# Refining an antibody Fv against MazF

Target, the bacterial mRNA interferase MazF: MRGSLITVAIRGDFGKPRPALVIQANQFSEHTSITVLPITSTLIAAPLLRVTIEPNSENGLLKPSQVMIDKIVTVRCDKISSIFGYIHTDEMIQIERCLAVFLGIVK

Starting Fv: VH: QVQLVQSGAEVKKPGASVKVSCKGSGYLFKYYDMHWVRQAPGQRLEWIGEIMPGLGKTKYNQKFKGRVTLTVDISASTAYMELSSLRSEDTAVYYCARISIISPNDIWGQGTLVTVSS VL: DVVMTQSPLSLPVTPGEPASISCRSSQSLLQYEDYPSLNWYLQKPGQSPQLLIYGAKYRRSGVPDRFSGSGSGTDFTLKISRVEAEDVGVYYCMQDEELPFTFGQGTKVEIK

Modelled complex:
């Protein structure tokens, strides 16, 4: 489900689940793989490549975290281990804008 | 406020099936895992499985695979656990729980006693 | 499956005195950050389990500071600095490192 926060085993993480944001459109939800943006608690000053999300009861994050715009990845759905929250629409719009700029969709 | 409310106690004979419901309120049901855990009298808690409502994915404890089915009705914000081929050792309190491996947001239902007696 | 072993299984305490509960896992517990995948639950008589400690050492909001957790790797400890009457019940450790999630046998804490 687009906007869901999930834990997923991403290549290069030694198979340990990491938090990620589902950005795949819901019309593709029957696909055997899922496209996500990884989330990190290692904060850096990179406003076009990182969107900072403050923890709250809906997103289930422990501490301030960043959605990694430049690390988009598609993984098999069997690598998903949990769903623990969601991102509100206003933050999703910000993330989508950053992603569109990063992908060169908007000039 | 976030709540999980389970269906009432059940008495079943060996070989029958039971379906326990768990209704969530106060949160967007599809965005959070639902877990099922049981506790036989005097025994430790035992994880049965989980369902990811927004993804339609389930994972089961292998001990129960083949006998347990987890489902959800997202529009009713309700999770179901069905356990078939009941045996006397399945007598236990069954809990639904919203458990997060990331954060301390656990919410547990009140429990449903299932008694299997001949 | 990861085997969780608690000791003691029964712990009668005098009110106001400390209590200590040990939990050992059959394999090292890790979390995606630096927190071990080890949680402590209290089940009071007639109630559902309630989370006290997550990540081995962090108290859930609203849990009194007389509860503290420690440990890493395979050895974990829950301490209650001064046991109160409301603290009676069965304490469980639980690992969420891998499926199936598994619980310890429980430690029954009671006032003697």
């Amino acid at each position: 489900m687009r906007g869901s926060l999930i834990t997923v085993a991403i290549r290069g993480d030694f198979g340990k689940p990491r938090p990620a944001l589902v950005i795949q459109a819901n019309q593709f939800s029957e696909h055997t793989s899922i496209t996500v943006l990884p989330i990190t608690s290692t904060l850096i000053a990179a406003p076009l490549l990182r969107v900072t999300i403050e923890p709250n009861s809906e997103n289930g994050l422990l501490k301030p975290s960043q959605v990694m715009i430049d690390k988009i990845v598609t993984v098999r759905c069997d690598k998903i281990s949990s769903i623990f929250g969601y991102i509100h629409t206003d933050e999703m719009i910000q993330i989508e804008r950053c992603l569109a700029v990063f992908l060169g969709i908007v000039k | 406020q976030v709540q999980l409310v389970q269906s009432g106690a059940e008495v079943k004979k060996p070989g029958a099936s039971v379906k326990v419901s768990c209704k969530g309120s106060g949160y967007l049901f599809k965005y959070y895992d639902m877990h099922w855990v049981r506790q036989a009298p005097g025994q430790r808690l035992e994880w049965i499985g989980e369902i990811m409502p927004g993804l339609g994915k389930t994972k089961y404890n292998q001990k129960f695979k083949g006998r347990v089915t987890l489902t959800v009705d997202i529009s009713a914000s309700t999770a179901y656990m069905e356990l078939s081929s009941l045996r006397s050792e399945d007598t236990a309190v069954y809990y639904c729980a919203r458990i997060s491996i990331i954060s301390p947001n656990d919410i547990w239902g009140q429990g449903t006693l299932v008694t299997v007696s001949s | 499956d990861v085997v969780m072993t608690q000791s003691p299984l029964s712990l009668p305490v005098t009110p106001g005195e400390p209590a200590s509960i040990s939990c050992r896992s059959s394999q090292s517990l890790l979390q995606y950050e630096d927190y071990p995948s080890l949680n402590w639950y209290l089940q009071k008589p007639g109630q559902s389990p309630q989370l006290l400690i997550y990540g081995a050492k962090y108290r859930r909001s609203g849990v009194p500071d007389r509860f503290s957790g420690s440990g890493s790797g395979t050895d974990f400890t829950l301490k209650i600095s001064r046991v109160e009457a409301e603290d009676v019940g069965v304490y469980y450790c639980m690992q969420d490192e891998e499926l199936p999630f598994t619980f310890g046998q429980g430690t029954k804490v009671e006032i003697k």

The site centred on the MazF strand from Ser81 to Tyr86. CDR-H1 formed backbone hydrogen bonds with Ile83 and Gly85, CDR-H2 covered Ile80 and Ile83, and CDR-H3 lay near Thr7 and Gly60. CDR-L1 reached Lys16, Arg18, Pro19 and Ser41.

All structures and binding outcomes here were computed, and none was measured experimentally. Binder residues carry VH or VL, and all others belong to MazF. Numbering runs sequentially along each chain. Each step began from the working design, the best so far, and its replacements were discarded unless described as kept.

## Step 1

With VH M52L and VL Y32P, predicted affinity fell sharply. VH Met52 had lain along Ser81 to Ile83, and VL Tyr32 against Arg18 and Pro19. The variant could not be placed reliably, so its contacts were unknown. Branched leucine may have fitted the strand poorly, or proline may have bent CDR-L1 while removing its aromatic contact.

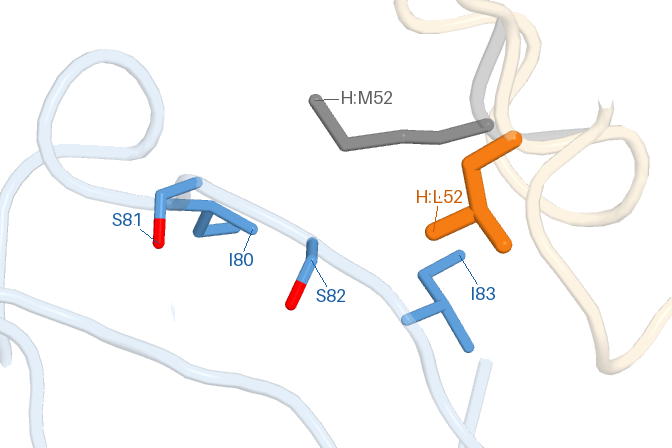
VH M52L overlaid on the earlier pose near MazF Ile80 to Ile83, with the old side chain gray, the new one orange and target residues blue. Dashes in these pictures mark polar contacts in a single prediction; the text counts only contacts that most of the models share.

## Step 2

VH Y32N, VL Y32F and VL Y35I made predicted binding much weaker. The three tyrosines had contacted Phe84 and Gly85, Arg18 and Pro19, and Leu62, respectively, and VH Tyr32 had also hydrogen-bonded to the Glu58 backbone. No trustworthy complex emerged. Losing two aromatic rings was a plausible cause.

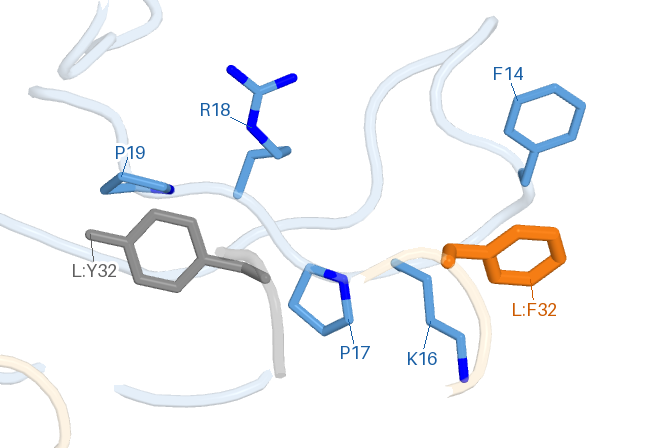
VL Y32F overlaid on the earlier pose near MazF Lys16, Arg18 and Pro19.

## Step 3

Combining VH Y31F, VH Y32F and VL Y32I lowered predicted affinity greatly and left the binding mode uncertain. VH Tyr31 had rested against Met1, Ser4 and Tyr86. Phenylalanine preserved both VH rings but removed their hydroxyls, including the likely partner of Glu58. Isoleucine also offered no flat face to Arg18 and Pro19, so either loss could have mattered.

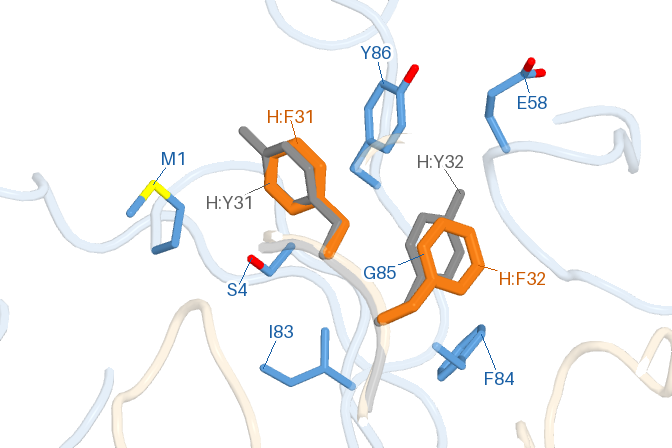
VH Y31F and Y32F overlaid on the earlier pose near MazF Met1, Glu58, Phe84 and Tyr86.

## Step 4

Predicted binding was far weaker after VH M52Q and VH I102F, and no dependable pose was found. Glutamine put a polar amide where methionine had covered Ser81 to Ile83. Phenylalanine may have been too bulky for the place VH Ile102 had occupied beside Thr7 and Phe84.

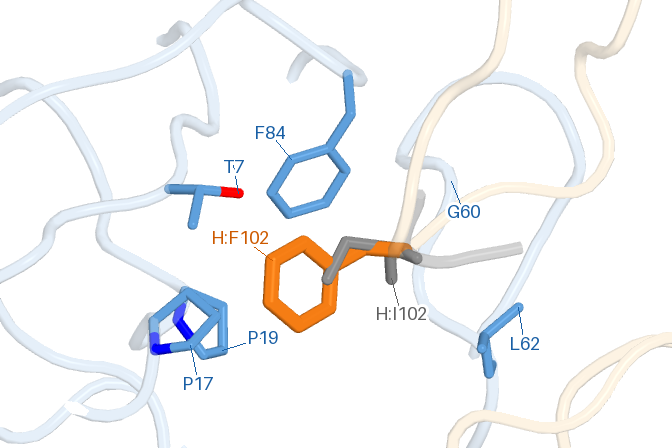
VH I102F with MazF Thr7, Pro19, Leu62 and Phe84.

## Step 5

VH L55F, VH I102M and VL Q31G raised predicted affinity, and all three were kept. VH Leu55 had touched Ile80 and Ile83, whereas phenylalanine also reached Ile6 and Ile34, apparently filling this hydrophobic patch more fully. VH Met102 and VL Gly31 only grazed MazF.

Hydrogen bonds appeared from VH Asn105 to Ser57, VL Leu30 to Lys16 and VL Tyr32 to Arg18. The VH Ser103 bond to Gly60 and the VL Glu97 salt bridge to Lys16 disappeared. The gain could not be assigned to one replacement.

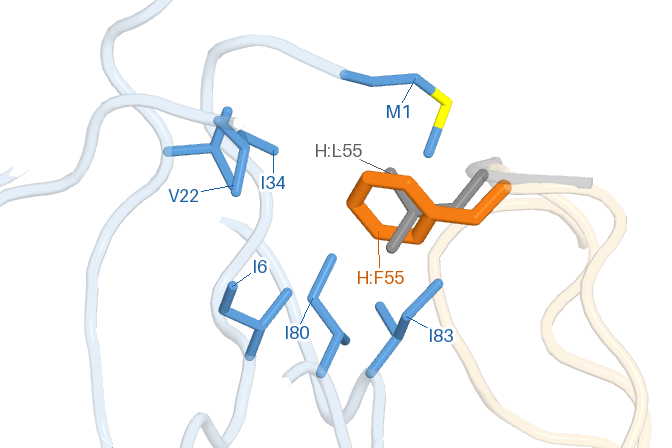
VH L55F with MazF Ile6, Ile34, Ile80 and Ile83.

## Step 6

After VH Y31K, VH Y32T and VL L30I, predicted affinity dropped steeply. VH Lys31 still touched Met1 and Tyr86 but lost Ser4 and the backbone bond to Gly85. VH Thr32 met only Tyr86, giving up Glu58, Phe84 and Gly85. Because VL Ile30 retained the backbone bond to Lys16, the missing tyrosines were the likelier cause.

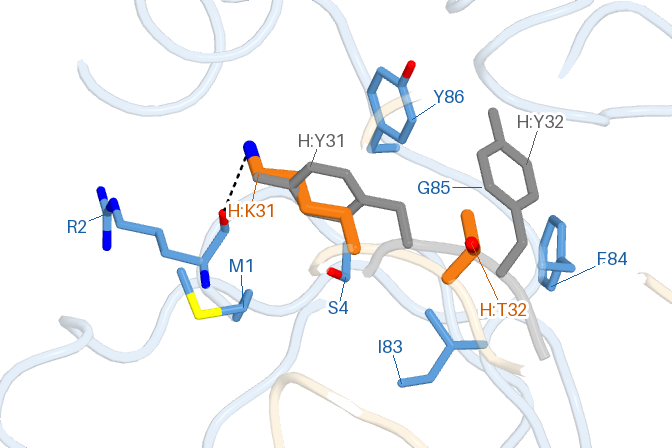
VH Y31K and Y32T with MazF Met1, Ser4 and Phe84 to Tyr86.

## Step 7

VH K30Y, VH Y32I and VH F55M gave much weaker predicted binding, with no reliable placement. The old residues had contacted Met1, the Glu58 and Phe84 region, and the isoleucine patch, respectively. Every variant lacking VH Tyr32 had fared badly, suggesting that it mattered, although it was never replaced alone.

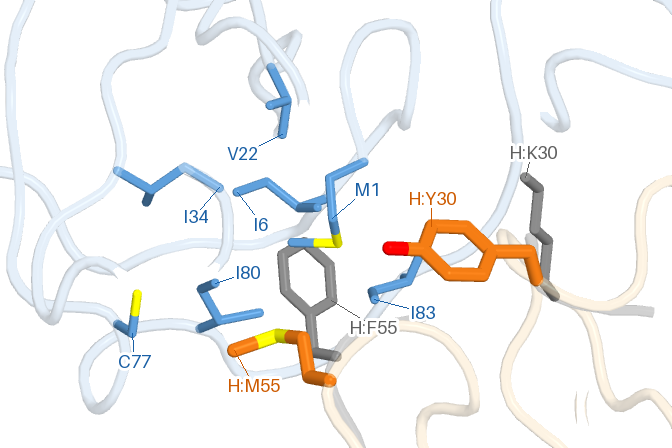
VH F55M and K30Y with MazF Met1, Ile6, Ile34, Ile80 and Ile83.

## Step 8

Predicted binding grew stronger with VH D33T and VL Y32F, and both were kept. VH Thr33 preserved aspartate's hydrogen bonds to the Ile83 backbone, with less packing. VL Phe32 stayed against Arg18 and Pro19 but lost the hydrogen bond to Arg18. Elsewhere, VH Asn105 lost its bond to Ser57, and VH Ser103 its packing against Gly60.

These contacts did not explain the gain. Possibly a neutral hydroxyl was cheaper to bury against the strand than a carboxylate.

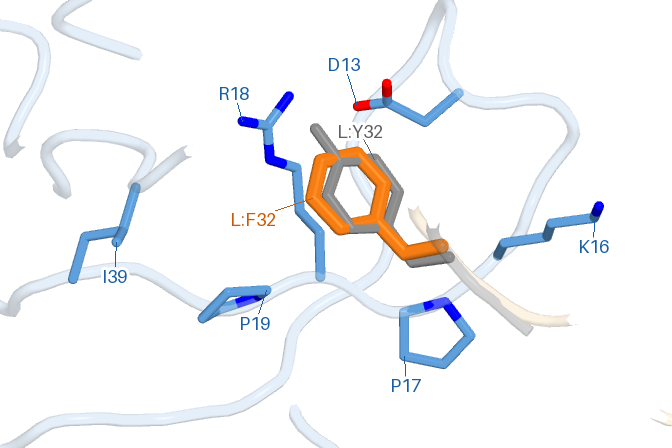
VL Y32F with MazF Lys16, Arg18, Pro19 and Ile39.

## Step 9

VH I101F, VH M102G and VL E33Y caused a large fall in predicted affinity. VH Phe101 gained packing against Thr7 and Phe84, while VH Gly102 only brushed Leu62. VL Tyr33 lay against Pro19, Thr40, Ser41 and Lys63 but lacked glutamate's hydrogen bonds to Thr40 and Ser41. The added packing may not have repaid those bonds, and glycine may have loosened CDR-H3.

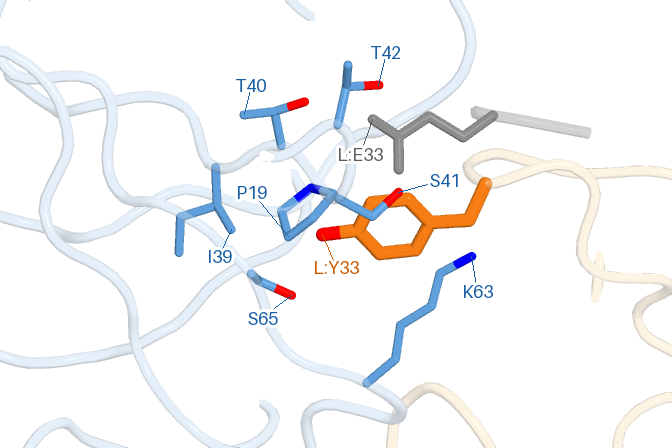
VL E33Y with MazF Pro19, Thr40, Ser41 and Lys63.

## Step 10

With VH N105H and VL E33Q, predicted binding was weaker. VH His105 sat more firmly against Ser57 and Gly60 than asparagine had. VL Gln33 held the bonds to Thr40 and Ser41 and added one to Thr42. The contacts thus offered no explanation, though this step and the previous one both removed the negative charge of VL Glu33.

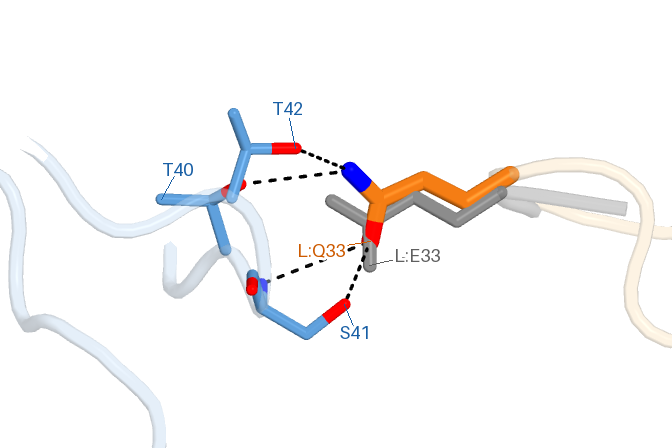
VL E33Q with MazF Thr40, Ser41 and Thr42.

## Step 11

Predicted affinity fell heavily with VH L28V and VH M52Y, and the pose was unresolved. Valine may have been too short to reach Tyr86 as leucine had, and tyrosine may have crowded Ser81 to Ile83. Together with steps 1 and 4, this hinted that the strand suited a slender, flexible, nonpolar side chain at VH 52.

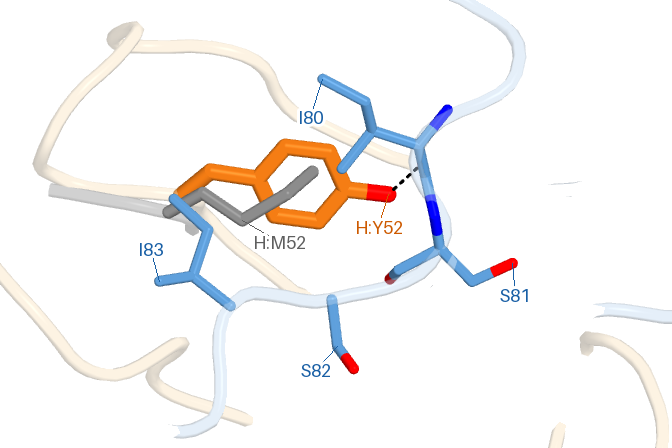
VH M52Y with MazF Ile80 to Ile83.

## Step 12

VH K59M and VL F32L weakened predicted binding. Lacking lysine's amine, VH Met59 lost the hydrogen bond to the Ile80 backbone and made no lasting contact. VL Leu32 stayed on Arg18 but exchanged Pro19 for Asp13 and Lys16, probably poorer partners for a hydrocarbon. New contacts from VH Lys57 to Asp78 and VH Ser103 to Gly60 did not compensate.

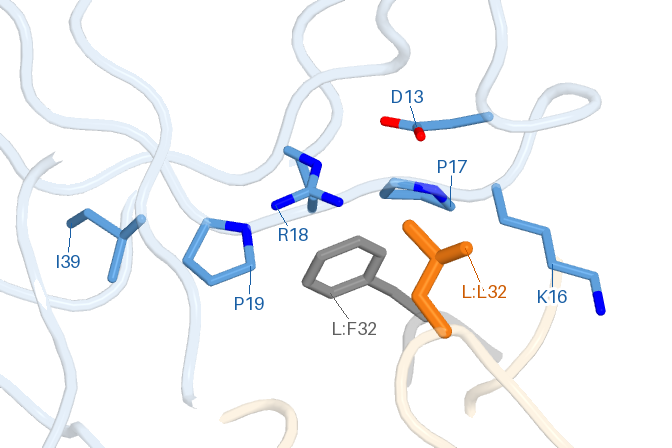
VL F32L with MazF Asp13, Lys16, Arg18 and Pro19.

## Step 13

VH G54Y and VL F32Y left predicted binding far weaker, without a credible pose. VL Tyr32 had fitted against Arg18 and Pro19 in earlier working designs, so suspicion fell on the other replacement. VH Gly54 had skimmed Met1 and Ile83, where a large ring might clash or distort the CDR-H2 turn.

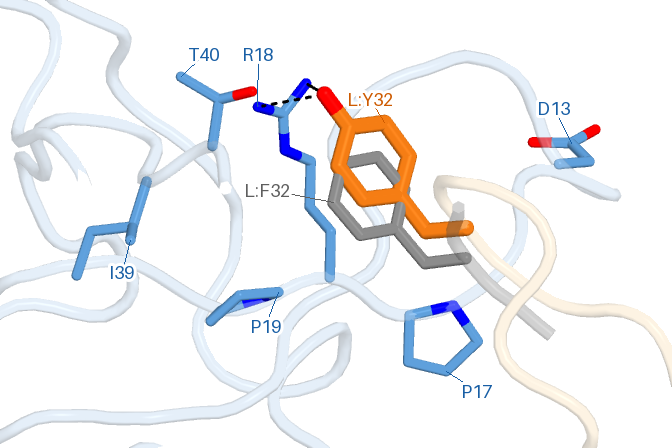
VL F32Y with MazF Asp13, Arg18, Pro19 and Ile39.

## Step 14

After VH L28P, VH K30I and VL G31Q, predicted affinity was much lower, and the new contacts could not be established. VH Leu28 had touched Tyr86, VH Lys30 had touched Met1, and VL Gly31 had grazed Lys16. Since the starting design accommodated VL Gln31, disruption of CDR-H1 by proline or branched isoleucine seemed more likely.

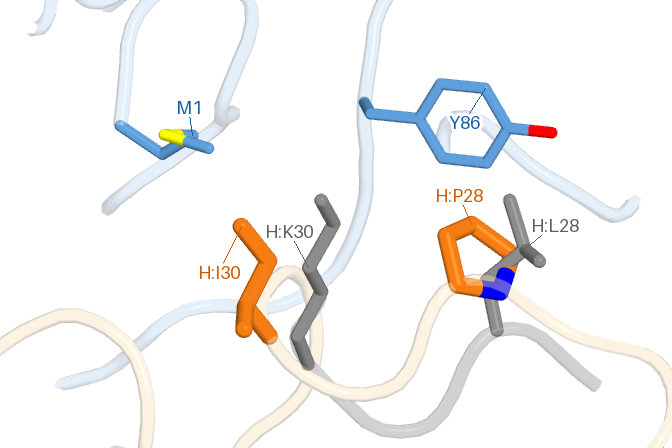
VH K30I and L28P with MazF Met1 and Tyr86.

## Step 15

VH K57I and VL L99K strengthened predicted binding, and both were kept. VH Lys57 had touched Cys77, whereas isoleucine settled against Ile80 at the hydrophobic patch. VL Leu99 had made no persistent contact, but the longer lysine hydrogen-bonded to the side chain and backbone of Ser81. Either or both could have contributed.

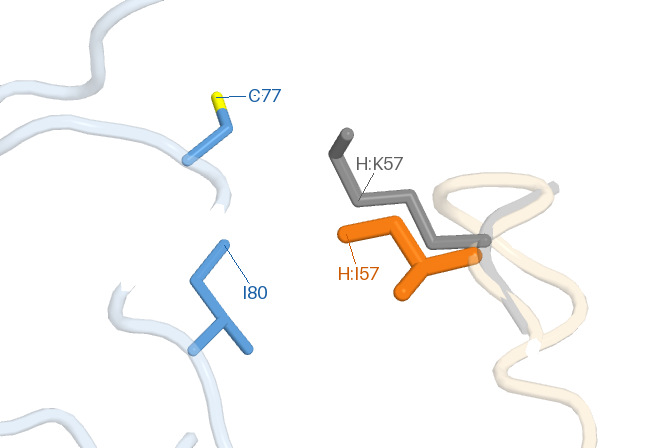
VH K57I with MazF Cys77 and Ile80.

## Step 16

Predicted affinity declined sharply with VH P53F, VH F55V and VL K99V. VH Val55 retained Ile80 and Ile83 but no longer reached Ile6 or Ile34, and VL Val99 lost the Ser81 bonds. VH Phe53 gave up proline's light touch on Ile83. The variant thus undid contacts gained in steps 5 and 15, which probably contributed.

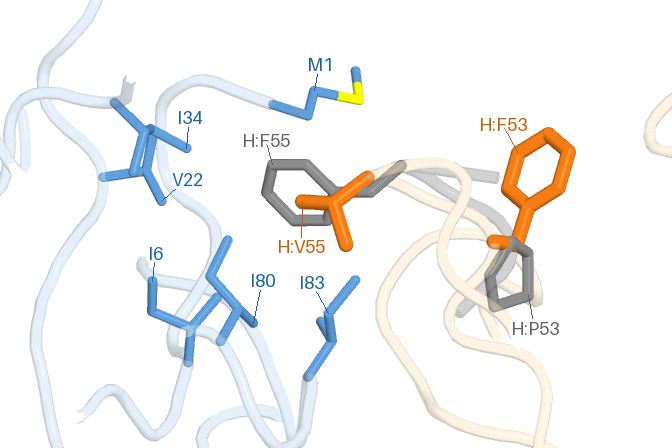
VH F55V and P53F with MazF Ile6, Ile34, Ile80 and Ile83.

## Step 17

VH T58A and VL L30V left predicted affinity essentially unchanged. Neither residue at VH 58 engaged MazF steadily, and VL Val30 bonded to Lys16 through its backbone, as leucine had. VH Ile57 lost its contact with Ile80, suggesting that this contact was dispensable.

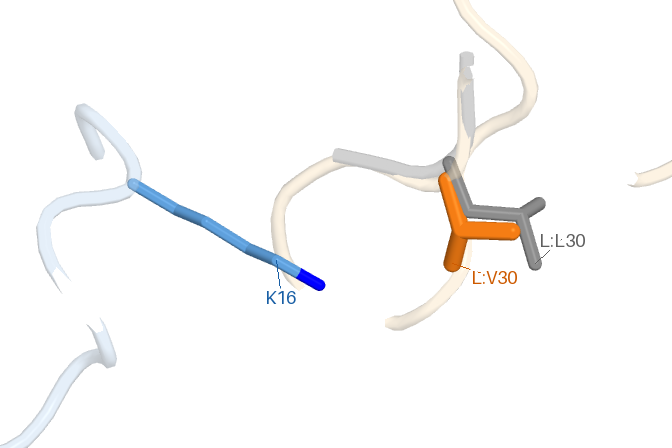
VL L30V with MazF Lys16.

## The resulting design

The best design was the working design from step 15: VH: QVQLVQSGAEVKKPGASVKVSCKGSGYLFKYYTMHWVRQAPGQRLEWIGEIMPGFGITKYNQKFKGRVTLTVDISASTAYMELSSLRSEDTAVYYCARISIMSPNDIWGQGTLVTVSS VL: DVVMTQSPLSLPVTPGEPASISCRSSQSLLGFEDYPSLNWYLQKPGQSPQLLIYGAKYRRSGVPDRFSGSGSGTDFTLKISRVEAEDVGVYYCMQDEEKPFTFGQGTKVEIK

It carried VH D33T, L55F, K57I and I102M with VL Q31G, Y32F and L99K. Its predicted binding was far stronger than at the start, and its interface was modelled with confidence.

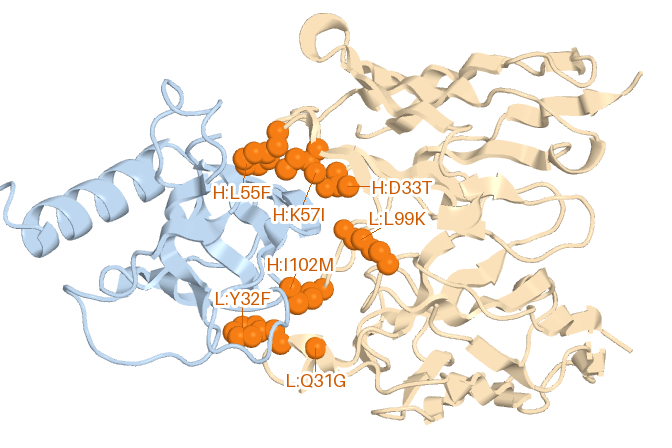
The whole complex, with MazF pale blue, the Fv pale orange and side chains that differ from the start as orange spheres.

## What MazF wanted from a binder

Replacements always came in groups, so preferences at single positions are inferences. Along the MazF strand, the predictions favored tyrosines at VH 31 and 32, a small neutral hydrogen-bonding residue at VH 33 and flexible methionine at VH 52. They favored phenylalanine at VH 55 for the isoleucine patch, and lysines at VH 59 and VL 99 for bonding to the Ile80 backbone and Ser81. In CDR-L1, they favored an aromatic ring at VL 32 against Arg18 and Pro19, and glutamate at VL 33 beside Thr40 and Ser41.

VH 58 and VL 30 tolerated smaller side chains. The predictions disfavored removing the CDR-H1 tyrosines, shrinking VH 55, placing large rings at VH 52 to 54 and introducing proline into CDR-H1 or CDR-L1.